# Side-chain swaps in a minibinder against a Hymenobacter YCII-related protein

The target is a YCII-related domain-containing protein from Hymenobacter.

Target sequence: MSLFAYLLQPAGGTLSCPEAAQAEAEILAAHFRHLQRLQVGHLLKLAGVGGQANFGMVLFEAESSAMAEAVMNADPLVSSGCMTAQCVPFQIVLQSMSTQLPNAA

Starting binder, the first template: PLSSMAIKLIIAIQMSDDEDEIRYFSGILAVAIEESEVEEALSALSPEKAKIFLEVYREYKNN

Here is the predicted structure of the unmutated complex.
């Protein structure tokens, strides 16, 4: 198992994402289920959003780069054409401990 | 006014019966809106979902 990341970014130029708000909400719900499948399979390490929620990052484990690209391409945000993504090998070189802090007043 | 992304997130929250999904979208919605837009977002959500969004929003702002 190796660590990979893909970045979700707005599709520039020839965007083909459905404009109906209902259809876009359904794609977002399918994206959640995609991430949830990775989480239940203990492959998802982090999923987050940045900017004004127009940028996403998915950090996960896969057996190979070919498998990692298949995971990225199965993401409904990518397969629908709503967002673009690039999958890259990833290495954590520095990380803070994830612990509950005392009340930070 | 709320952005198109915020509107889609609100629709996704309202469509869902899964609390984990509602909390997930609430976290994204908290990032997507400005503080001045919180009342507008709350008024667009059912009372039960507005409560969940507020819990998530407060957690986001306390970090």
């Amino acid at each position: 198992m190796s660590l990979f990341a893909y970045l979700l970014q707005p599709a520039g130029g020839t965007l083909s994402c459905p404009e109906a708000a209902q259809a876009e909400a359904e794609i977002l719900a399918a994206h959640f289920r995609h991430l949830q499948r990775l989480q239940v399979g203990h492959l998802l390490k982090l999923a987050g959003v940045g900017g004004q929620a127009n940028f996403g990052m998915v950090l996960f484990e896969a057996e190979s780069s070919a498998m990692a690209e298949a995971v990225m391409n199965a993401d409904p945000l990518v397969s629908s054409g709503c967002m673009t993504a690039q999958c890259v090998p990833f290495q954590i070189v520095l990380q803070s401990m994830s612990t509950q802090l005392p009340n930070a007043a | 006014p709320l952005s198109s992304m915020a509107i889609k997130l609100i629709i996704a929250i309202q469509m869902s019966d899964d609390e984990d999904e509602i909390r997930y979208f609430s976290g994204i919605l908290a990032v997507a809106i400005e503080e001045s837009e919180v009342e507008e977002a709350l008024s667009a959500l059912s009372p039960e979902k507005a409560k969940i969004f507020l819990e998530v929003y407060r957690e986001y702002k306390n970090n």

All structures and outcomes here are a computer model's predictions, unverified by experiment.

## 1. Y24H and F25Y

What happens when Y24H and F25Y change neighboring rings on the binder's second helix?

The mutant is predicted to bind far worse. In the template, Tyr24 hydrogen-bonds to target His31 and rests against Phe32 and Leu35, while binder Phe25 covers target Leu28 and Ala29. More polar rings may suit this greasy patch poorly, but the mutant cannot be placed reliably.

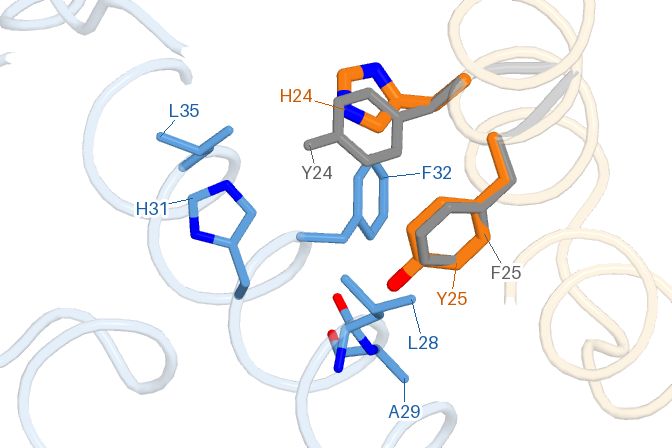
Y24H and F25Y, laid onto the template's pose, with old side chains gray, new ones orange, and target Leu28, Ala29, His31, Phe32 and Leu35 blue. Each close-up shows one of several predicted models, with close polar atoms joined by dashes; a bond that most other predictions lack is treated as absent in the text.

## 2. K8A and E21L

What if K8A and E21L remove a charge from each of the first two helices?

Predicted binding is much weaker, with no dependable pose. The swaps remove Lys8's salt bridge to target Glu24 and replace Glu21, which lies against target Phe32. Either could be responsible.

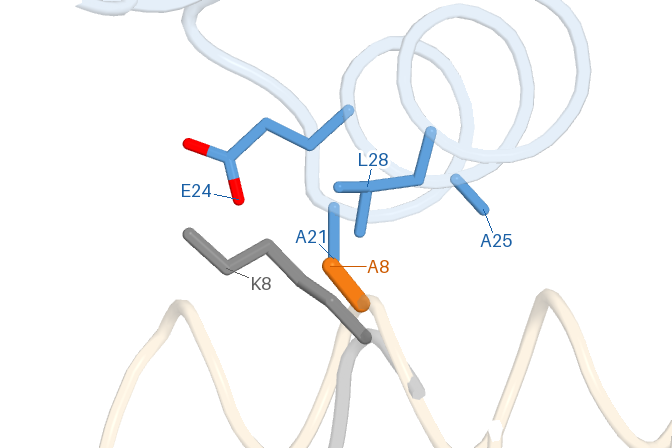
K8A beside target Ala21, Glu24, Ala25 and Leu28.

## 3. L9A and I11K

How does the first helix take L9A and I11K?

This pair is predicted to bind far more weakly, and its placement is uncertain. Leu9 only grazes target Leu28, whereas Ile11 sits on target Ala21 and Ala25. A charge facing those nonpolar alanines is a plausible cause, though not an isolated one.

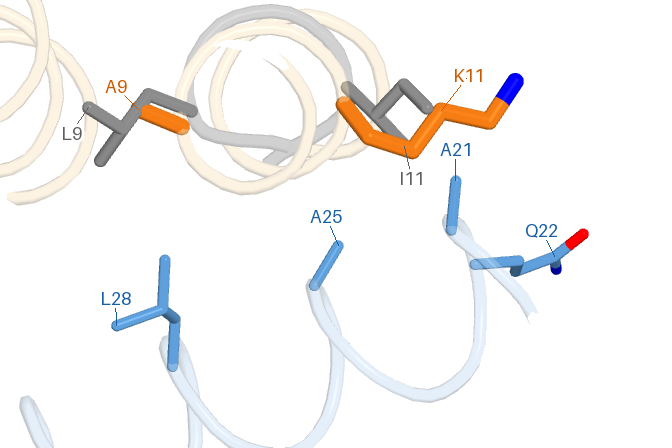
L9A and I11K with target Ala21, Gln22, Ala25 and Leu28.

## 4. Y24F

What does removing a hydroxyl with Y24F do?

The mutant is predicted to bind more tightly and becomes the template. Phe24 trades the hydrogen bond to target His31 for packing against it, keeping Phe32 and Leu35, and binder Ala12 now meets target Ala25. The patch seems to prefer a wholly nonpolar ring.

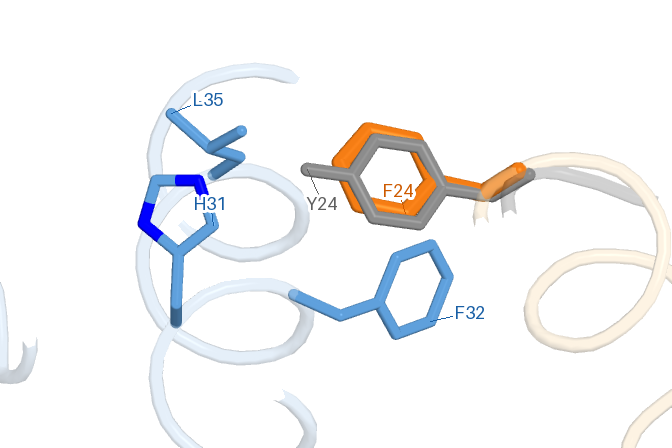
Y24F among target His31, Phe32 and Leu35.

## 5. I11L and F25L

How do the leucines of I11L and F25L fare?

They are predicted to bind worse. Leu11 keeps target Ala21 and Ala25 and adds Gln22, but Leu25 loses target Ala29 and only brushes Leu28. Binder Leu9 and Glu21 pick up those residues, so the contacts give no clear explanation.

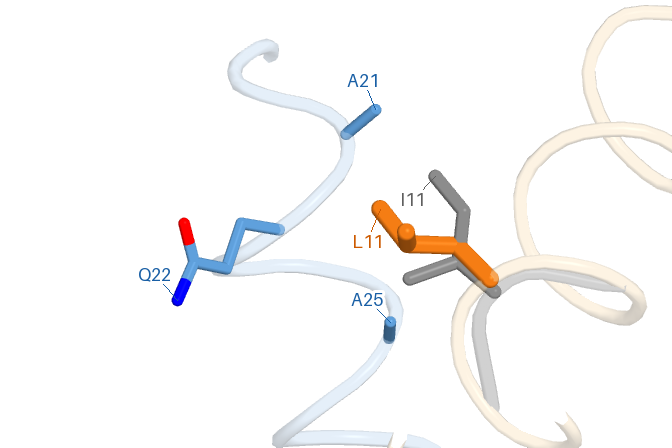
I11L facing target Ala21, Gln22 and Ala25.

## 6. K8H

What follows when K8H puts histidine in the first helix?

Weaker binding is predicted. His8 still lies against target Ala21 and Glu24 but, being shorter and mostly uncharged, lacks lysine's salt bridge. Glu24 apparently favors a positive partner.

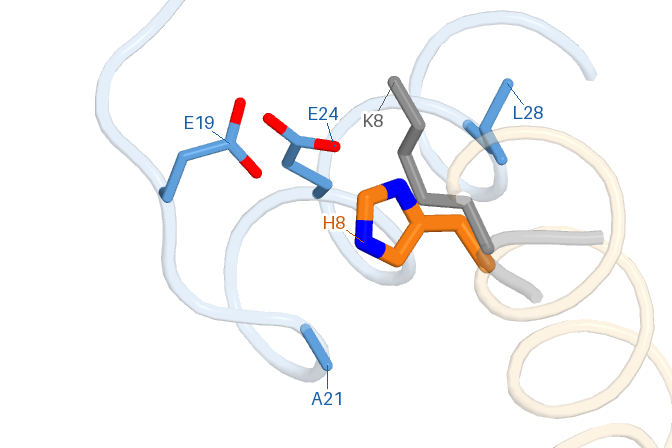
K8H near target Glu19, Ala21, Glu24 and Leu28.

## 7. S4R and K8I

What if S4R and K8I move the positive charge one helical turn?

The mutant is predicted to bind better, and both swaps enter the template. Where Ser4 had no lasting contact, Arg4 forms a salt bridge with target Glu24 and hydrogen-bonds to the backbone of Glu19. Ile8 keeps target Ala21 and Glu24 and adds Ala25 and Leu28. Arginine probably takes over lysine's job, freeing position 8 for hydrophobic packing.

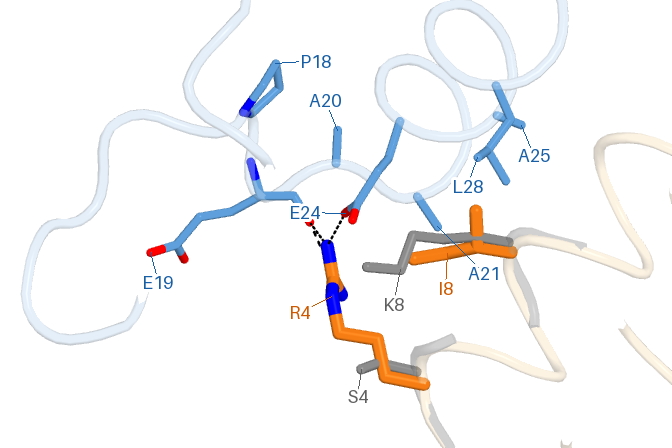
S4R and K8I with target Glu19, Ala21, Glu24, Ala25 and Leu28.

## 8. M15R and E48G

What comes of pairing M15R with E48G?

Predicted binding is about the same, so the template stays. On the first helix, Arg15 leans on target Glu26 as methionine did and adds a salt bridge, perhaps worth little in competition with water. Position 48, on the fourth helix, stays off the target.

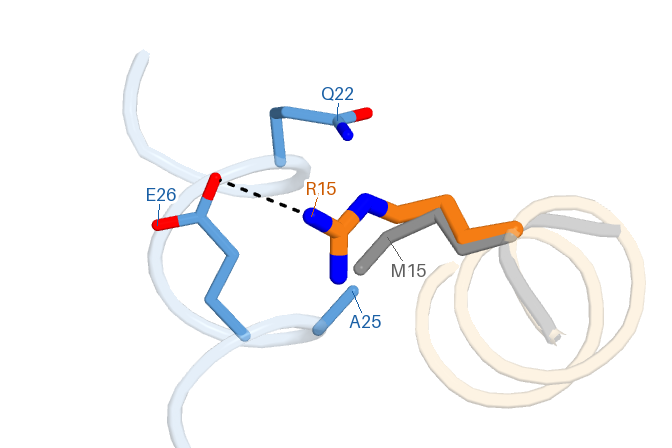
M15R beside target Gln22, Ala25 and Glu26.

## 9. M15R and E59D

And when M15R comes with E59D?

The mutant is predicted to bind much as the template does. Here Arg15 merely skims target Ala25, Glu26 and Ala29, while binder Phe25 gains target Phe32. Position 59 has no lasting contact before or after.

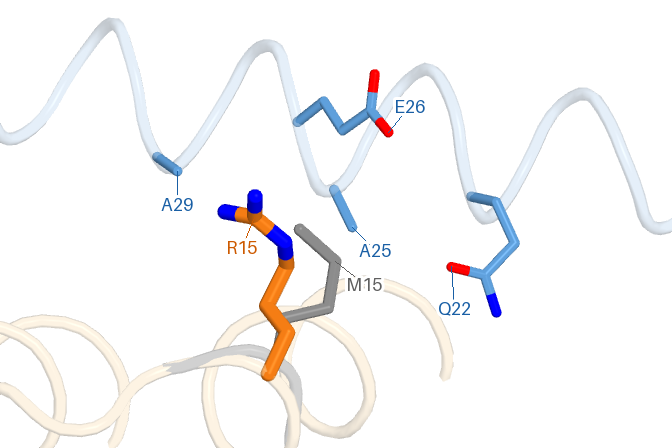
M15R with target Gln22, Ala25, Glu26 and Ala29.

## 10. M15R and L54R

How does M15R fare alongside L54R?

No real change in binding is predicted. Arg15 pairs with target Glu26, and Arg54 lies outside the interface. Binder Phe25 gains target Phe32 as binder Ile11 loses target Gln22, possibly an even trade.

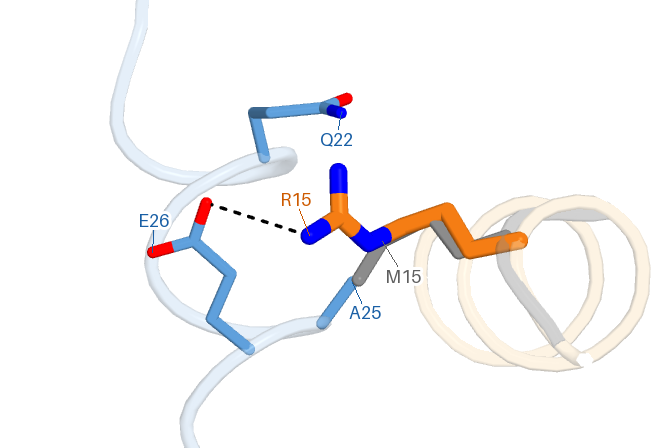
M15R facing target Gln22, Ala25 and Glu26.

## 11. M15R and K51R

What about M15R with K51R?

Predicted binding again holds level, and neither swap is kept. Arg15 bridges to target Glu26, position 51 stays clear of the target, and binder Arg4 loses its backbone hydrogen bond to target Glu19. Across these pairings, arginine shows no advantage over Met15.

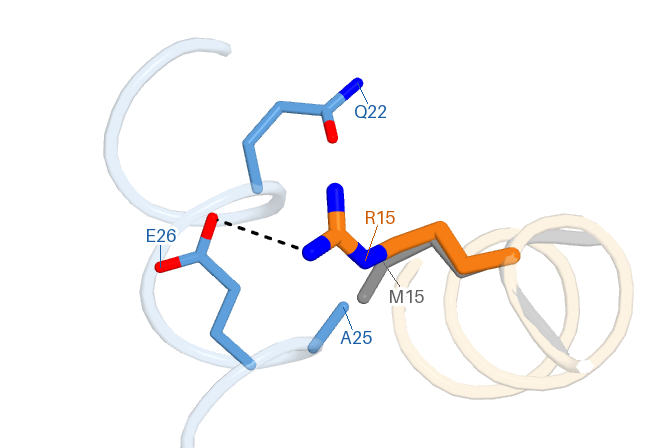
M15R near target Gln22, Ala25 and Glu26.

## 12. L9V and E21K

What happens when L9V accompanies the charge reversal E21K?

The mutant is predicted to bind more weakly. Val9, like leucine, hardly reaches target Leu28. Lys21 still touches target Phe32 but brings its charge close to Arg33, which likely repels it. Binder Arg4's hydrogen bond to target Glu19 also disappears.

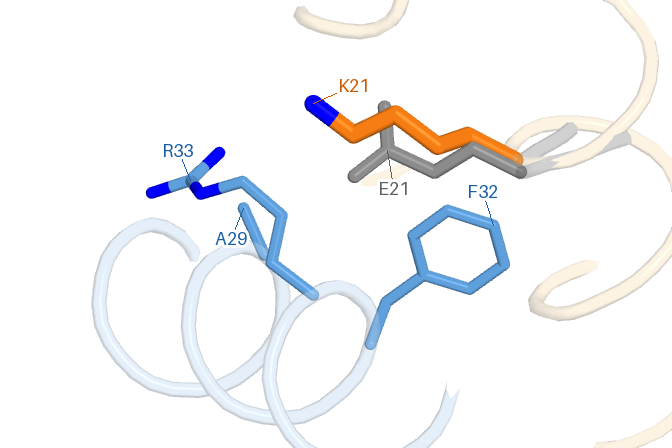
E21K beside target Ala29, Phe32 and Arg33.

## 13. L9T and F25L

What do the smaller side chains of L9T and F25L bring?

Tighter binding is predicted, making this the new template. Thr9 settles against target Leu28, which Leu25 also holds while giving up Ala29. Binder Glu21 gains a salt bridge to target Arg33, although binder Ile8 and Ile28 lose target Leu28 and Val49, respectively. Since F25L fared worse alongside I11L, its effect may depend on its neighbors.

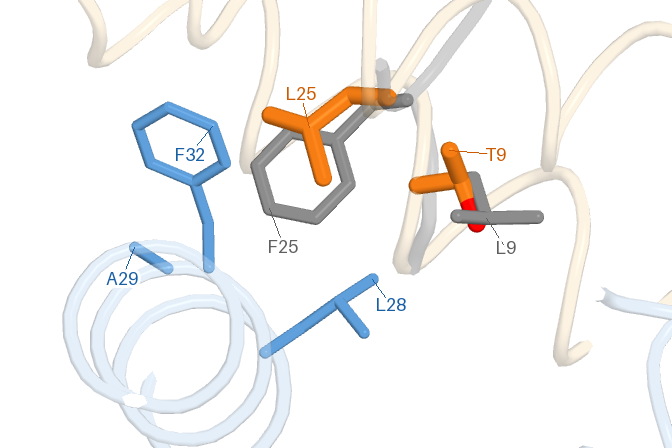
L9T and F25L with target Leu28, Ala29 and Phe32.

## 14. L25I and V31Q

How does the second helix respond to L25I and V31Q?

This pair is predicted to bind worse. Gln31 keeps valine's contacts with target Val49 and Gly50 and extends to Gln52 and Ala53. However, Ile25 nearly lets go of target Leu28, and binder Arg4 loses its hydrogen bond to target Glu19. Altered branching at 25 or a polar group beside Val49 could be the cost.

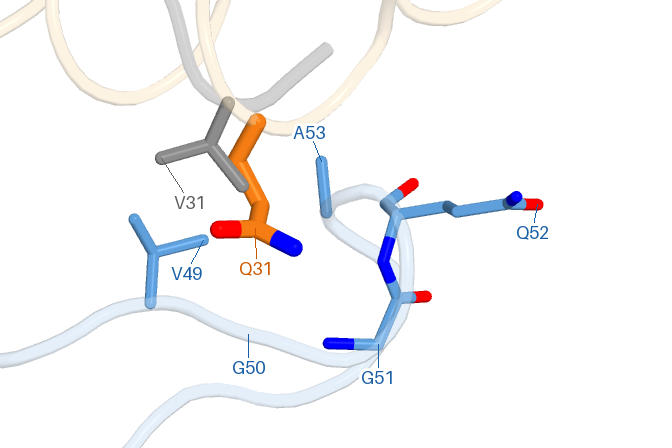
V31Q along target residues Val49 to Ala53.

## 15. T9L and E34D

What if T9L restores leucine while E34D shortens a loop side chain?

Binding is predicted to weaken. Asp34, apparently too short, loses glutamate's hydrogen bond to target Gln52. Leu9 keeps target Leu28 but binder Leu25 loses it, perhaps through crowding. New contacts from binder Glu21 and Ile28 to target Ala29 and Val49 do not compensate.

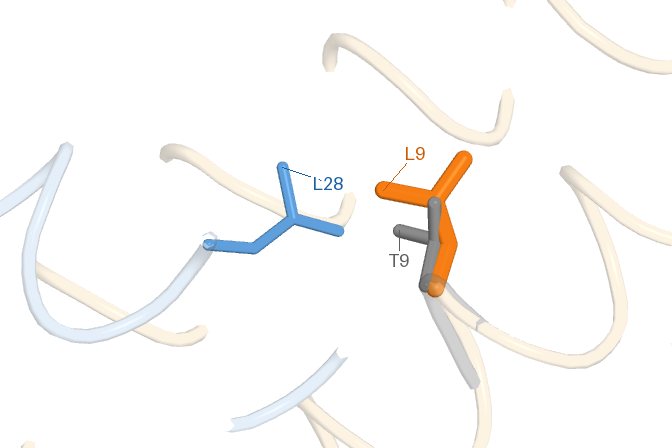
T9L beside target Leu28.

## 16. R4L and V31L

What results from the leucine swaps R4L and V31L?

The mutant is predicted to bind far worse. Leu4 touches target Ser16 but can form neither the salt bridge to Glu24 nor the hydrogen bond to Glu19. Leu31 retains target Val49 and Gly50 and adds Ala53, so losing arginine is the likelier cause, though the swaps are not tested separately.

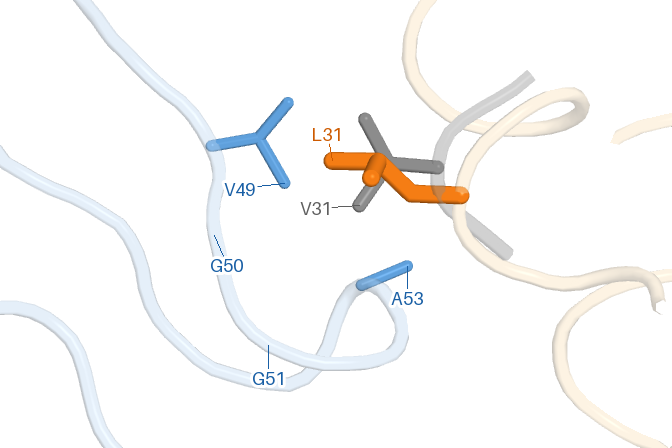
V31L with target Val49, Gly50, Gly51 and Ala53.

## 17. T9A

What does T9A do alone?

Predicted binding is essentially unchanged, and the template keeps Thr9. Ala9 scarcely reaches target Leu28, but binder Ile28 moves onto it. Binder Val31 gains target Ala53, while binder Ile8 loses target Ala21. Threonine's hydroxyl thus looks dispensable.

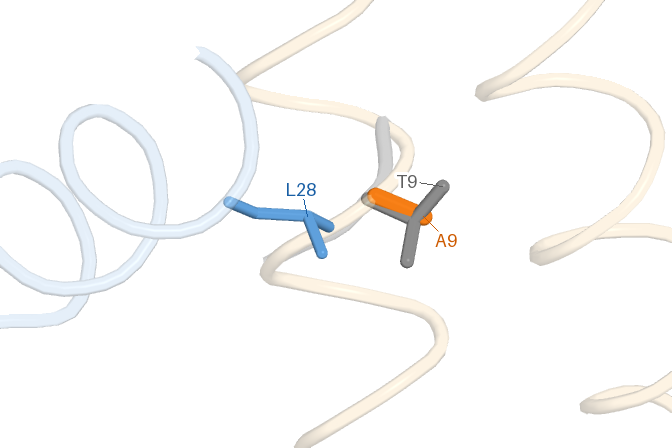
T9A near target Leu28.

## 18. E21N

What happens when E21N replaces an acid with a shorter amide?

Much weaker binding is predicted. Asn21 loses the salt bridge to target Arg33 and most of the packing against Phe32, and only brushes Gln36. This lone swap suggests that glutamate's charge, reach or both matter greatly.

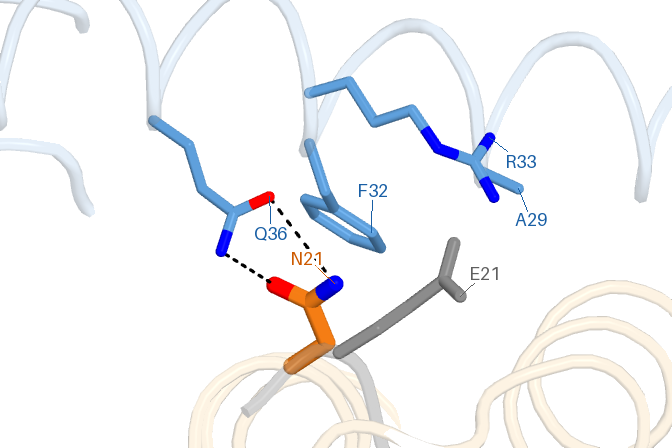
E21N among target Ala29, Phe32, Arg33 and Gln36.

## 19. M15N and F24T

How do the small polar residues of M15N and F24T fare?

The mutant is predicted to bind more weakly. Asn15 leaves target Glu26 and only grazes Gln22 and Ala25. Thr24 keeps target Phe32 but loses His31 and Leu35. Both seem too small to cover the same surface.

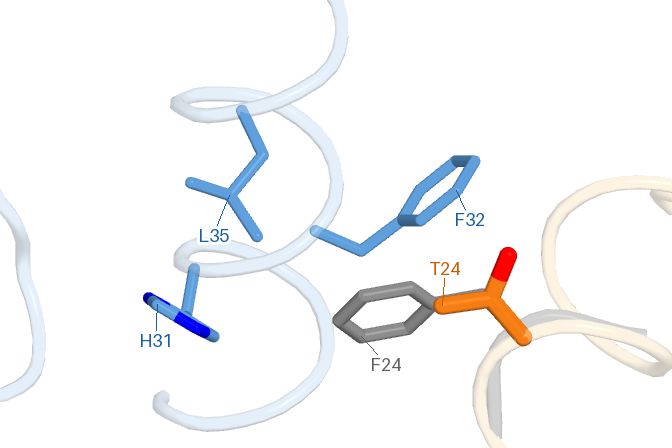
F24T facing target His31, Phe32 and Leu35.

## What the predictions favor

The best design is mutant 13, which carries S4R, K8I, L9T, Y24F and F25L and is predicted to bind far better than the start.

Final sequence: PLSRMAIITIIAIQMSDDEDEIRFLSGILAVAIEESEVEEALSALSPEKAKIFLEVYREYKNN

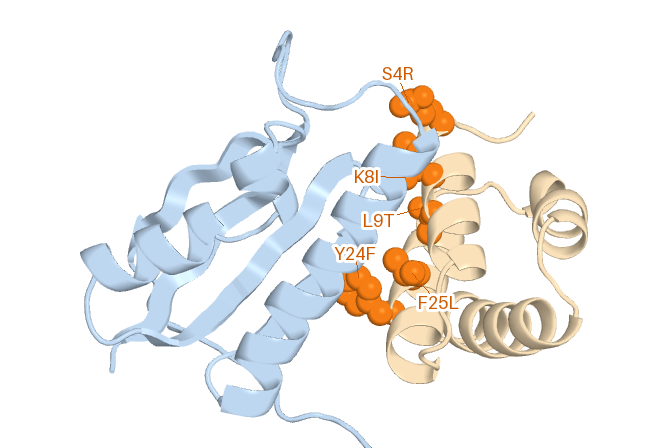
The final complex, with the target pale blue, the binder pale orange and side chains that differ from the start as orange spheres.

The predictions favor a nonpolar core flanked by salt bridges, from binder Arg4 to target Glu24 and from binder Glu21 to target Arg33. On the first helix, Ile8, Ile11 and Ala12 cover the patch around target Ala21 and Ala25, and a long side chain at 15 lies by target Glu26. On the second, position 24 does best as a nonpolar ring against target His31, Phe32 and Leu35. A small residue at 9 together with Leu25 suits target Leu28. At the edge, binder Val31 meets target Val49 and Gly50, and binder Glu34 reaches target Gln52.

The same predictions argue against leaving target Glu24 without a positive partner, or making binder position 21 neutral or positive. Judging from paired swaps, they also disfavor a charge at 11 and smaller polar residues at 24. Added contacts alone, even a salt bridge to target Glu26, do not ensure tighter predicted binding.